# Designing a minibinder against an integron gene cassette protein

The target is an integron gene cassette protein from Pirellulaceae.

Target sequence: MAETTTYFAAHSAASFDDVCTALRLRYGLPEFVVDWHDSWQYGSASTDDLWLNVTRAENNSAIETWMDQCPAGVNWQIIARFETEPADLVALLAVSLGSEPQRFQTNTG

Starting binder sequence: MEVLEVVEIAGNPVIVARRGEKFYFFVFKDGKLYFTLVISDKEKFKIERVEEKYKNRAQDFVSANAPRFLSIRRRLRQ

Predicted complex (target, then binder):
């Protein structure tokens, strides 16, 4: 089973719940299992074909402190794992975030 | 090294420890050490003690749960 994991970053004032709802409805995911710690909201959801993790921070610099390759000035991290990337994933993220996501890491295996 | 507590993160047992200004999270899977996450006093993350074949999955685990690791450190730091 060859899976790809791709990381996206963005700067956006979009609602965490709105982004998660858009992803859930488009890909038929179950409700995201969410948590909140300090200034972060984060959660995960999956189907057999797609695993998503979404993190939104109030502080733009918080995400870049744990990811060396993460672009500066971002408050969203989205991780997607799949065998085949959904063709509309980037477009859906851009629409729901209201800003263009940056792909900053892709791993296979 | 001073062991501070044991927690569960995403279903995995984690031993939290401190040495100086650094916090160590020993993450276990199936009863064996999976990897160690070290968080510096500037909140830089470093993954250690991970088998090469698991490096990417360990990074994914850390990135997906980073808020929980940071929250634990901040609570235990003061």
């Amino acid at each position: 089973m060859a899976e790809t994991t791709t990381y996206f970053a963005a700067h956006s004032a979009a609602s965490f719940d709105d982004v998660c709802t858009a992803l859930r409805l488009r890909y038929g995911l179950p409700e995201f299992v969410v948590d909140w710690h300090d200034s972060w909201q984060y959660g995960s959801a999956s189907t057999d074909d797609l695993w998503l993790n979404v993190t939104r921070a109030e502080n733009n610099s918080a995400i870049e402190t744990w990811m060396d390759q993460c672009p500066a000035g971002v408050n969203w991290q989205i991780i997607a794992r799949f065998e085949t990337e959904p063709a509309d994933l980037v477009a859906l993220l851009a629409v729901s975030l209201g800003s263009e996501p940056q792909r900053f890491q892709t791993n296979t295996g | 090294m001073e062991v501070l507590e044991v927690v569960e993160i995403a279903g995995n047992p984690v031993i939290v420890a401190r040495r100086g200004e650094k916090f160590y999270f020993f993450v276990f899977k199936d009863g064996k050490l999976y990897f160690t996450l070290v968080i510096s006093d500037k909140e830089k993350f470093k993954i250690e003690r991970v088998e090469e074949k698991y490096k990417n999955r360990a990074q994914d685990f850390v990135s997906a749960n980073a808020p929980r690791f940071l929250s634990i450190r901040r609570r235990l730091r003061q």

All structures and outcomes here are computed predictions, not measurements.

## The binder helix and the target's aromatic residues

The first candidate, Ser63Ile + Pro67Leu, is predicted to bind far worse than the starting design. In the original binder helix, Ser63 rests on target Tyr7 and hydrogen bonds through its backbone to target Gln77, while Pro67 nestles among target Trp40, Tyr42 and Trp66. The candidate cannot be placed reliably on the target. Branched side chains may fit these sites poorly, but either substitution could be responsible. The starting design remains the incumbent, the best design so far.

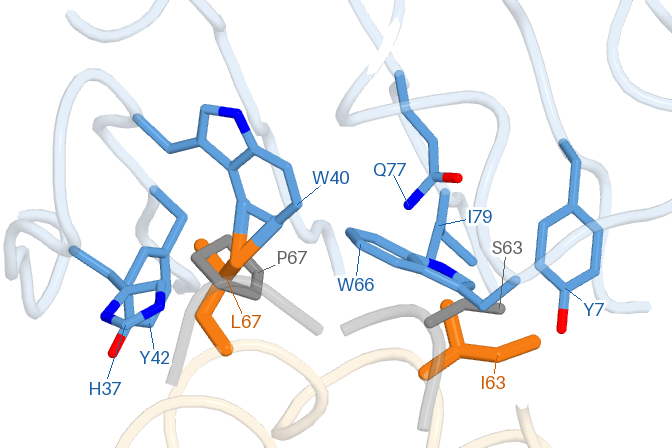
Ser63Ile + Pro67Leu near target Tyr7, Trp40, Tyr42 and Trp66, with old side chains gray, new ones orange and target residues blue. Only one of the repeated predictions is pictured each time, with dashes for its possible hydrogen bonds; some don't hold up in repeat predictions, and the text doesn't count them.

Ser71Asp, farther along the helix, is predicted to destabilize the complex. Aspartate keeps serine's contact with target His37 and adds a hydrogen bond to it, but binder Arg74 loses its packing against target Trp40. A negative charge near target Asp38 may also cost more than the new bond returns.

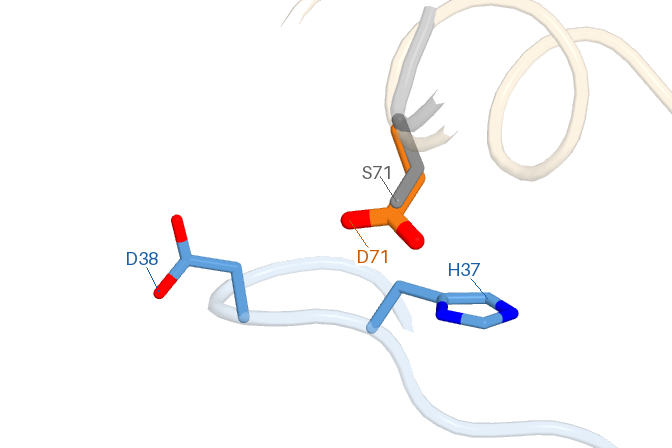
Ser71Asp beside target His37 and Asp38.

With Arg57His + Ala66Asp, predicted binding is far worse. Binder Arg57 forms a salt bridge with target Glu3, hydrogen bonds to the backbone of target Gly109 and lies against target Arg81 despite their like charges. Binder Ala66 touches target Trp66. No dependable complex emerges, plausibly because histidine lacks arginine's reach or because aspartate puts a charge against an aromatic ring.

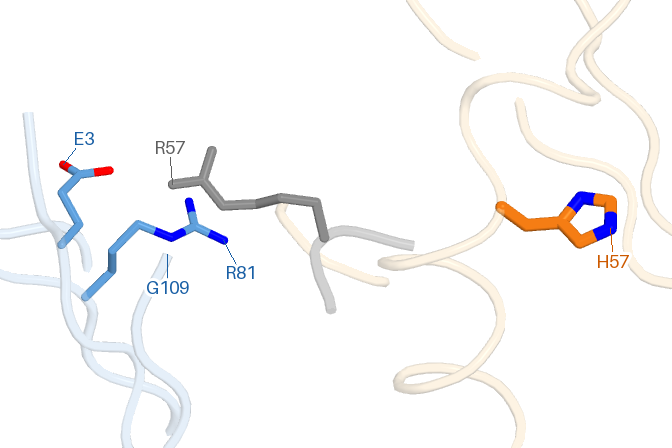
Arg57His, laid onto the earlier design's pose, with target Glu3, Arg81 and Gly109.

Ala66Leu leaves predicted binding about the same. Leucine retains the contact with target Trp66 and reaches target Trp40. Binder Ile47 and Val62 now meet that same Trp66, while binder Pro67 and Leu70 lose it. Binder Ser63 gains a hydrogen bond to target Tyr7, and binder Asp60 stops packing against target Thr5. The extra bulk seems merely to redistribute contacts, and it is not adopted.

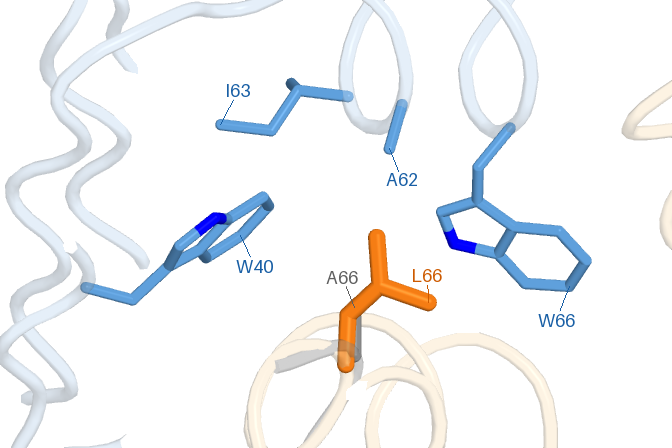
Ala66Leu beside target Trp40 and Trp66.

## The binder strand and the middle of the helix

Glu43Asp + Ser63Ala makes no appreciable difference to predicted stability, so the incumbent stays. On the binder's fifth strand, Asp43 settles against target Thr65, which glutamate only grazes. In the helix, Ala63 preserves serine's contacts with target Tyr7 and Gln77, and Gln59 gains a hydrogen bond to target Gln105. The serine hydroxyl appears dispensable, as the bond to Gln77 comes from the binder's backbone.

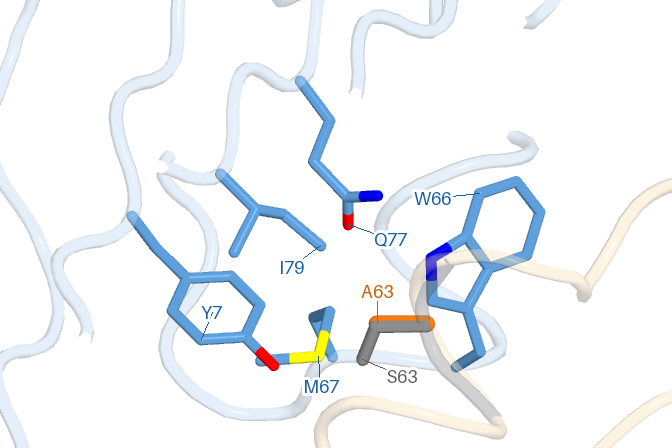
Ser63Ala with target Tyr7, Trp66, Met67 and Gln77.

Phe45Met + Ser63Phe is predicted to bind better. On the binder strand, methionine takes over phenylalanine's packing against target Trp66. In the helix, Phe63 keeps the contacts with target Tyr7 and Gln77 and extends to target Trp66 and Met67. Its ring probably covers nonpolar surface that serine cannot reach, although this pair does not separate the two contributions. Both substitutions enter the new incumbent.

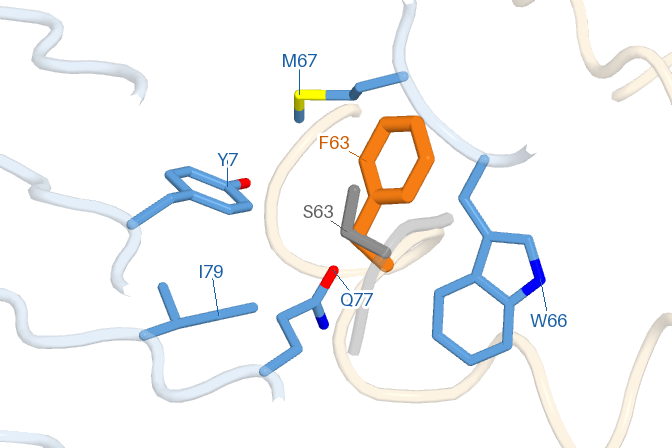
Ser63Phe among target Tyr7, Trp66, Met67, Gln77 and Ile79.

## The polar flanks and the aromatic center

Arg68His + Ser71Lys is predicted to destabilize the complex and is set aside. Both helix positions touch target His37 before and after the change, and Lys71 adds a hydrogen bond to it. These contacts do not explain the decline.

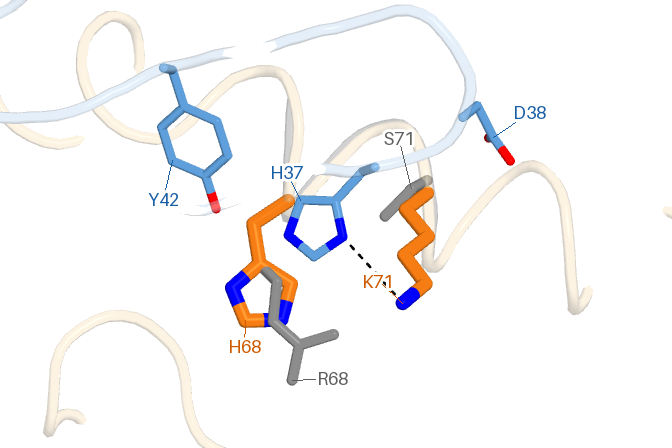
Arg68His + Ser71Lys near target His37, Asp38 and Tyr42.

A large loss of predicted stability follows Pro67Asp + Arg74Met. In the incumbent, Pro67 sits against target Trp40, Tyr42 and Trp66, and Arg74 also leans on that Trp40. The candidate has no trustworthy bound arrangement. Stripping water from a carboxylate to lodge it among aromatic rings is a likely penalty, though the loss of arginine may contribute.

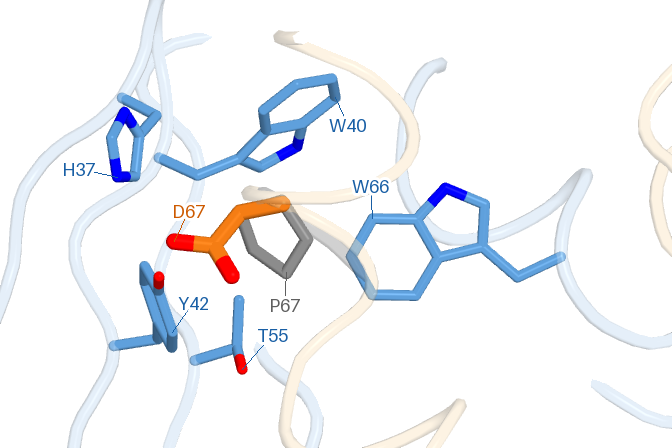
Pro67Asp, laid onto the earlier design's pose, with target Trp40, Tyr42 and Trp66.

Asp60Glu + Pro67Arg is predicted to bind far worse. Binder Glu60 keeps aspartate's salt bridge with target Arg81 and hydrogen bond to target Thr5. Binder Arg67 gains a salt bridge with target Asp35, a hydrogen bond to target Tyr42 and contact with target His37, but gives up target Trp66.

Elsewhere, binder Asn56 and Arg57 gain bonds to the target's terminal backbone, while binder Arg57 loses its packing against target Arg81, Ala64 its backbone bond to target Asn53, and Leu70 its contact with target Trp40. The new polar contacts apparently cannot make up for a disturbed fit along the helix.

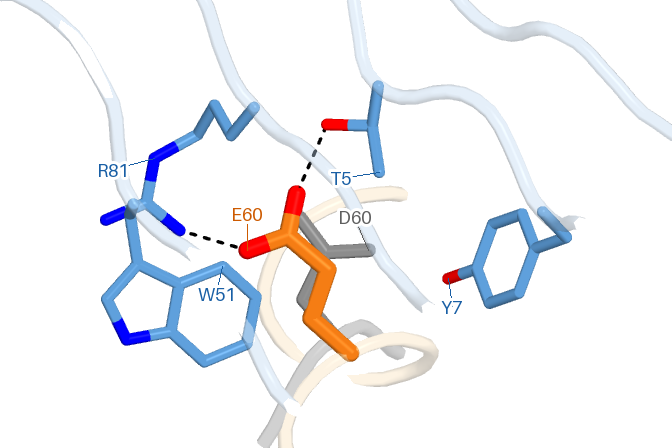
Asp60Glu with target Thr5, Tyr7, Trp51 and Arg81.

For Arg57Tyr + Ala66Glu, the prediction is a greatly destabilized complex, with no convincing placement of the binder. Tyrosine cannot reproduce the salt bridge from binder Arg57 to target Glu3, and glutamate brings a charge to where alanine meets target Trp66. The pair resembles Arg57His + Ala66Asp and leaves the same doubt over which position matters more.

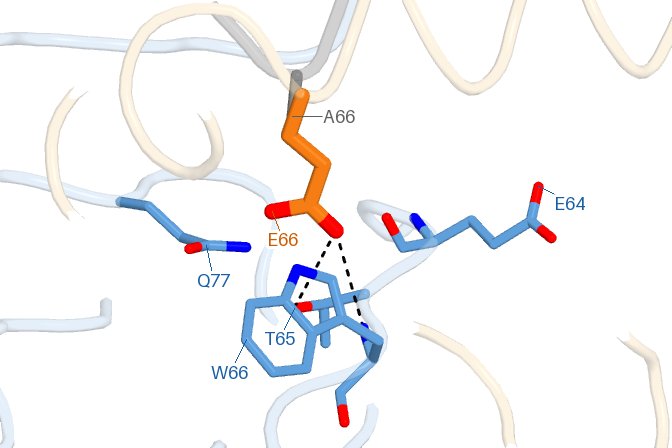
Ala66Glu near target Glu64, Thr65, Trp66 and Gln77.

Phe63Ile + Ala64Leu is predicted to bind much worse, and its position on the target is uncertain. It removes the ring spanning target Tyr7, Trp66 and Met67 and enlarges an alanine that lies against target Trp51 and Asn53. Leucine may crowd that close approach, including the backbone hydrogen bond to Asn53. Isoleucine at binder position 63 again accompanies a large loss, but again with a partner.

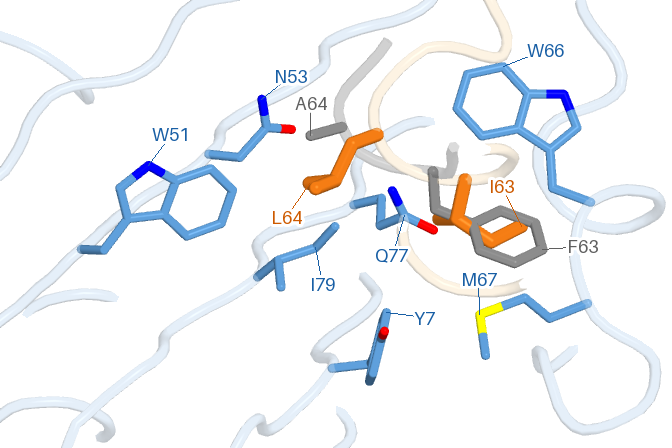
Phe63Ile + Ala64Leu with target Tyr7, Trp51, Asn53, Trp66 and Met67.

Arg57Ile + Arg74Glu, at opposite ends of the helix's contact surface, sharply destabilizes the modelled complex. Ile57 makes no persistent contact where arginine engages target Glu3 and Arg81. Glu74 gives up arginine's packing against target Trp40 and only brushes target Asp38. With an acidic target residue at each end, long, positively charged side chains plausibly suit these sites better.

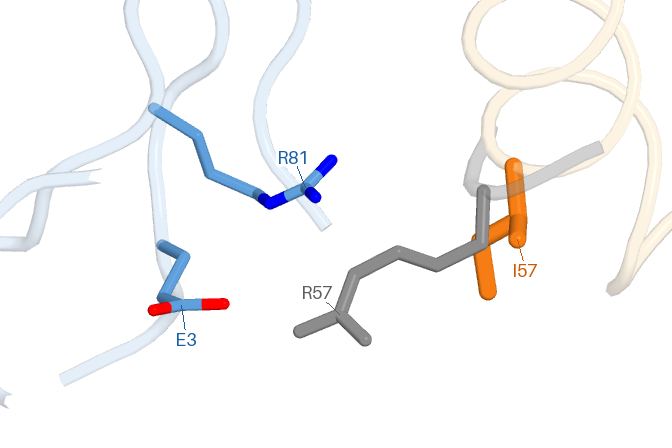
Arg57Ile beside target Glu3 and Arg81.

## The surface around target Tyr7

On its own, Phe63Asn is predicted to bind worse. Asparagine still touches target Tyr7 and Met67, keeps the backbone bond to target Gln77 and adds a hydrogen bond to Tyr7, but it does not reach target Trp66. Binder Arg74 also shifts from target Trp40 to Asp38. This single substitution supports a role for the phenylalanine ring, whose broad nonpolar contact seems worth more than the added bond.

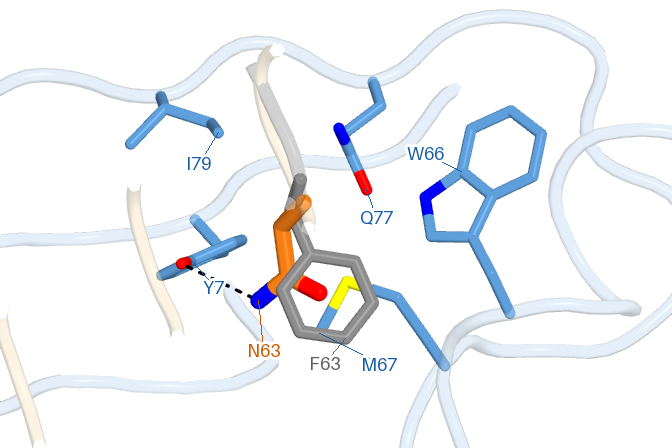
Phe63Asn among target Tyr7, Trp66, Met67 and Gln77.

Asp60Glu, now alone, is predicted to stabilize the complex and joins the incumbent. Longer by one methylene group, glutamate retains the salt bridge to target Arg81, the hydrogen bond to target Thr5 and the packing against target Thr5 and Trp51. Its bond to target Tyr7 now comes from its backbone. Binder Gln59 gains packing against Tyr7 and a hydrogen bond to target Gln105, and binder Ser71 bonds to target Asp38.

The extra reach may let the helix settle more comfortably. The result also points to Pro67Arg as the damaging substitution in the earlier pair, which shares the same parent design.

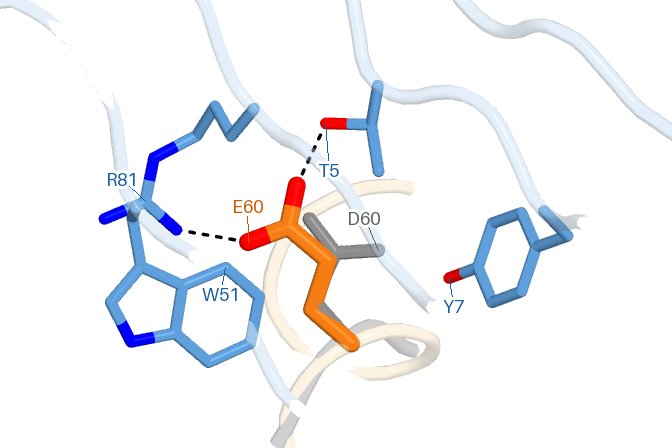
Asp60Glu beside target Thr5, Tyr7, Trp51 and Arg81.

Predicted binding improves with Gln59Met + Leu70Val, and both substitutions are carried forward. Binder Met59 gives up glutamine's hydrogen bonds to target Tyr7 and Gln105 and lies against target Tyr7, Met67 and Gln105. The smaller Val70 maintains leucine's contacts with target Trp40 and Trp66, while binder Asn56 and Arg57 gain hydrogen bonds to the backbone of target Gly109. Flexible, nonpolar methionine may suit the surface around Tyr7, but neither substitution can be credited separately.

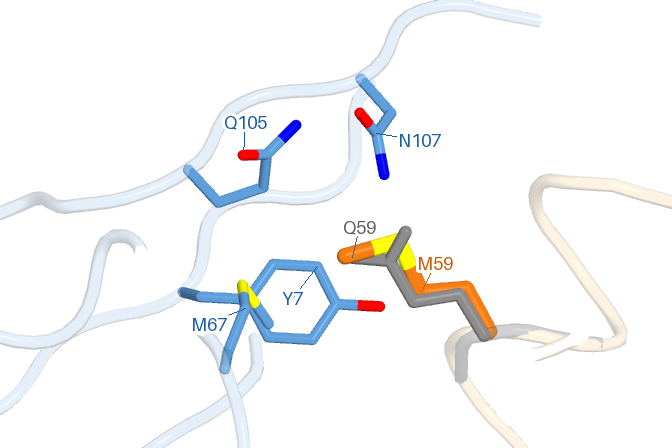
Gln59Met with target Tyr7, Met67, Gln105 and Asn107.

## The contacts at target Trp66 and His37

Ala66Val + Arg68Asn is predicted to destabilize the complex severely. The incumbent's Ala66 and Arg68 rest on target Trp66 and His37 respectively, whereas the candidate finds no reliable binding position. Size alone is an unlikely explanation at binder position 66, since the starting design tolerates leucine there. Valine's branching next to the backbone may be awkward in this helix, or asparagine may be too short to cover His37.

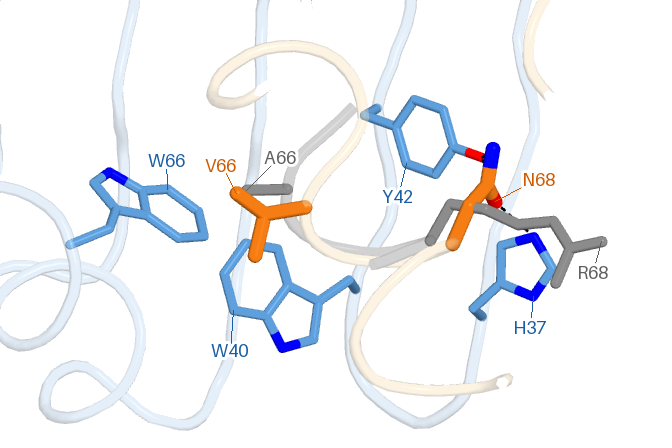
Ala66Val + Arg68Asn near target His37, Trp40, Tyr42 and Trp66.

The candidate carrying Met45Phe + Ala66Gly is predicted to bind worse. Binder Phe45 still lies against target Trp66 but lacks the backbone-to-backbone hydrogen bond that Met45 makes with it. Binder Gly66 scarcely reaches that tryptophan, and binder Lys42 loses its backbone bond to target Thr65. Both strand and helix appear to loosen their hold on this target loop, though the share due to each substitution is unknown.

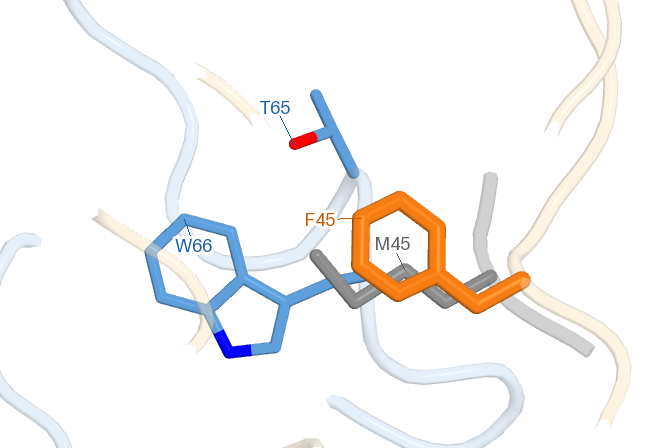
Met45Phe beside target Thr65 and Trp66.

## The interface as a whole

The best design overall carries Phe45Met + Gln59Met + Asp60Glu + Ser63Phe + Leu70Val. It is predicted to bind far better than the starting design, and its interface is modelled with confidence.

Final binder sequence: MEVLEVVEIAGNPVIVARRGEKFYFFVFKDGKLYFTLVISDKEKMKIERVEEKYKNRAMEFVFANAPRFVSIRRRLRQ

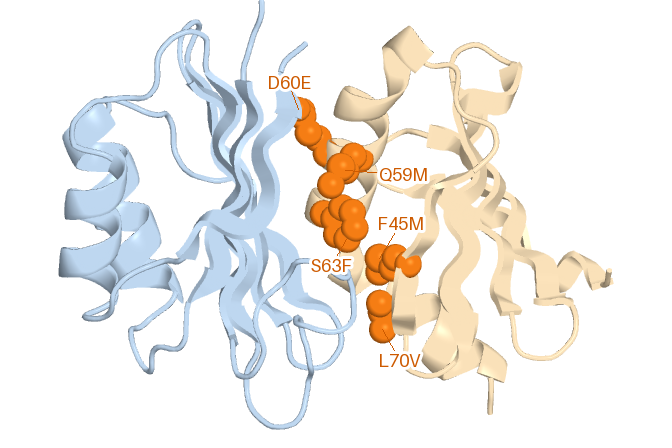
The whole final complex, with the target pale blue, the binder pale orange and side chains that differ from the start as orange spheres.

The predictions favor a helix with a nonpolar center fitted to the target's aromatic residues. The clearest preferences are for phenylalanine at binder position 63, spanning target Tyr7, Trp66 and Met67, and glutamate at 60, paired with target Arg81. Compact binder residues complete the center: Ala64 against target Trp51, Ala66 against target Trp66, and Pro67 among target Trp40, Tyr42 and Trp66. Methionines at binder positions 45 and 59 and valine at 70 are also favored, each on the evidence of a paired substitution.

On the flanks, the favored designs keep binder Arg57 near target Glu3 and Gly109, and binder Arg68 and Ser71 against target His37. Binder Lys44 and Arg74 form salt bridges with target Asp68 and Asp38 respectively.

The predictions disfavor asparagine at binder position 63, arginine at 67 and aspartate at 71. Less certainly, because the substitutions come in pairs, they argue against acidic residues at 66 or 67, valine or glycine at 66, isoleucine at 63, leucine at 64 or 67, and replacing the interface arginines. An added hydrogen bond or salt bridge is no assurance of better predicted binding, especially when packing against the target's tryptophans is lost.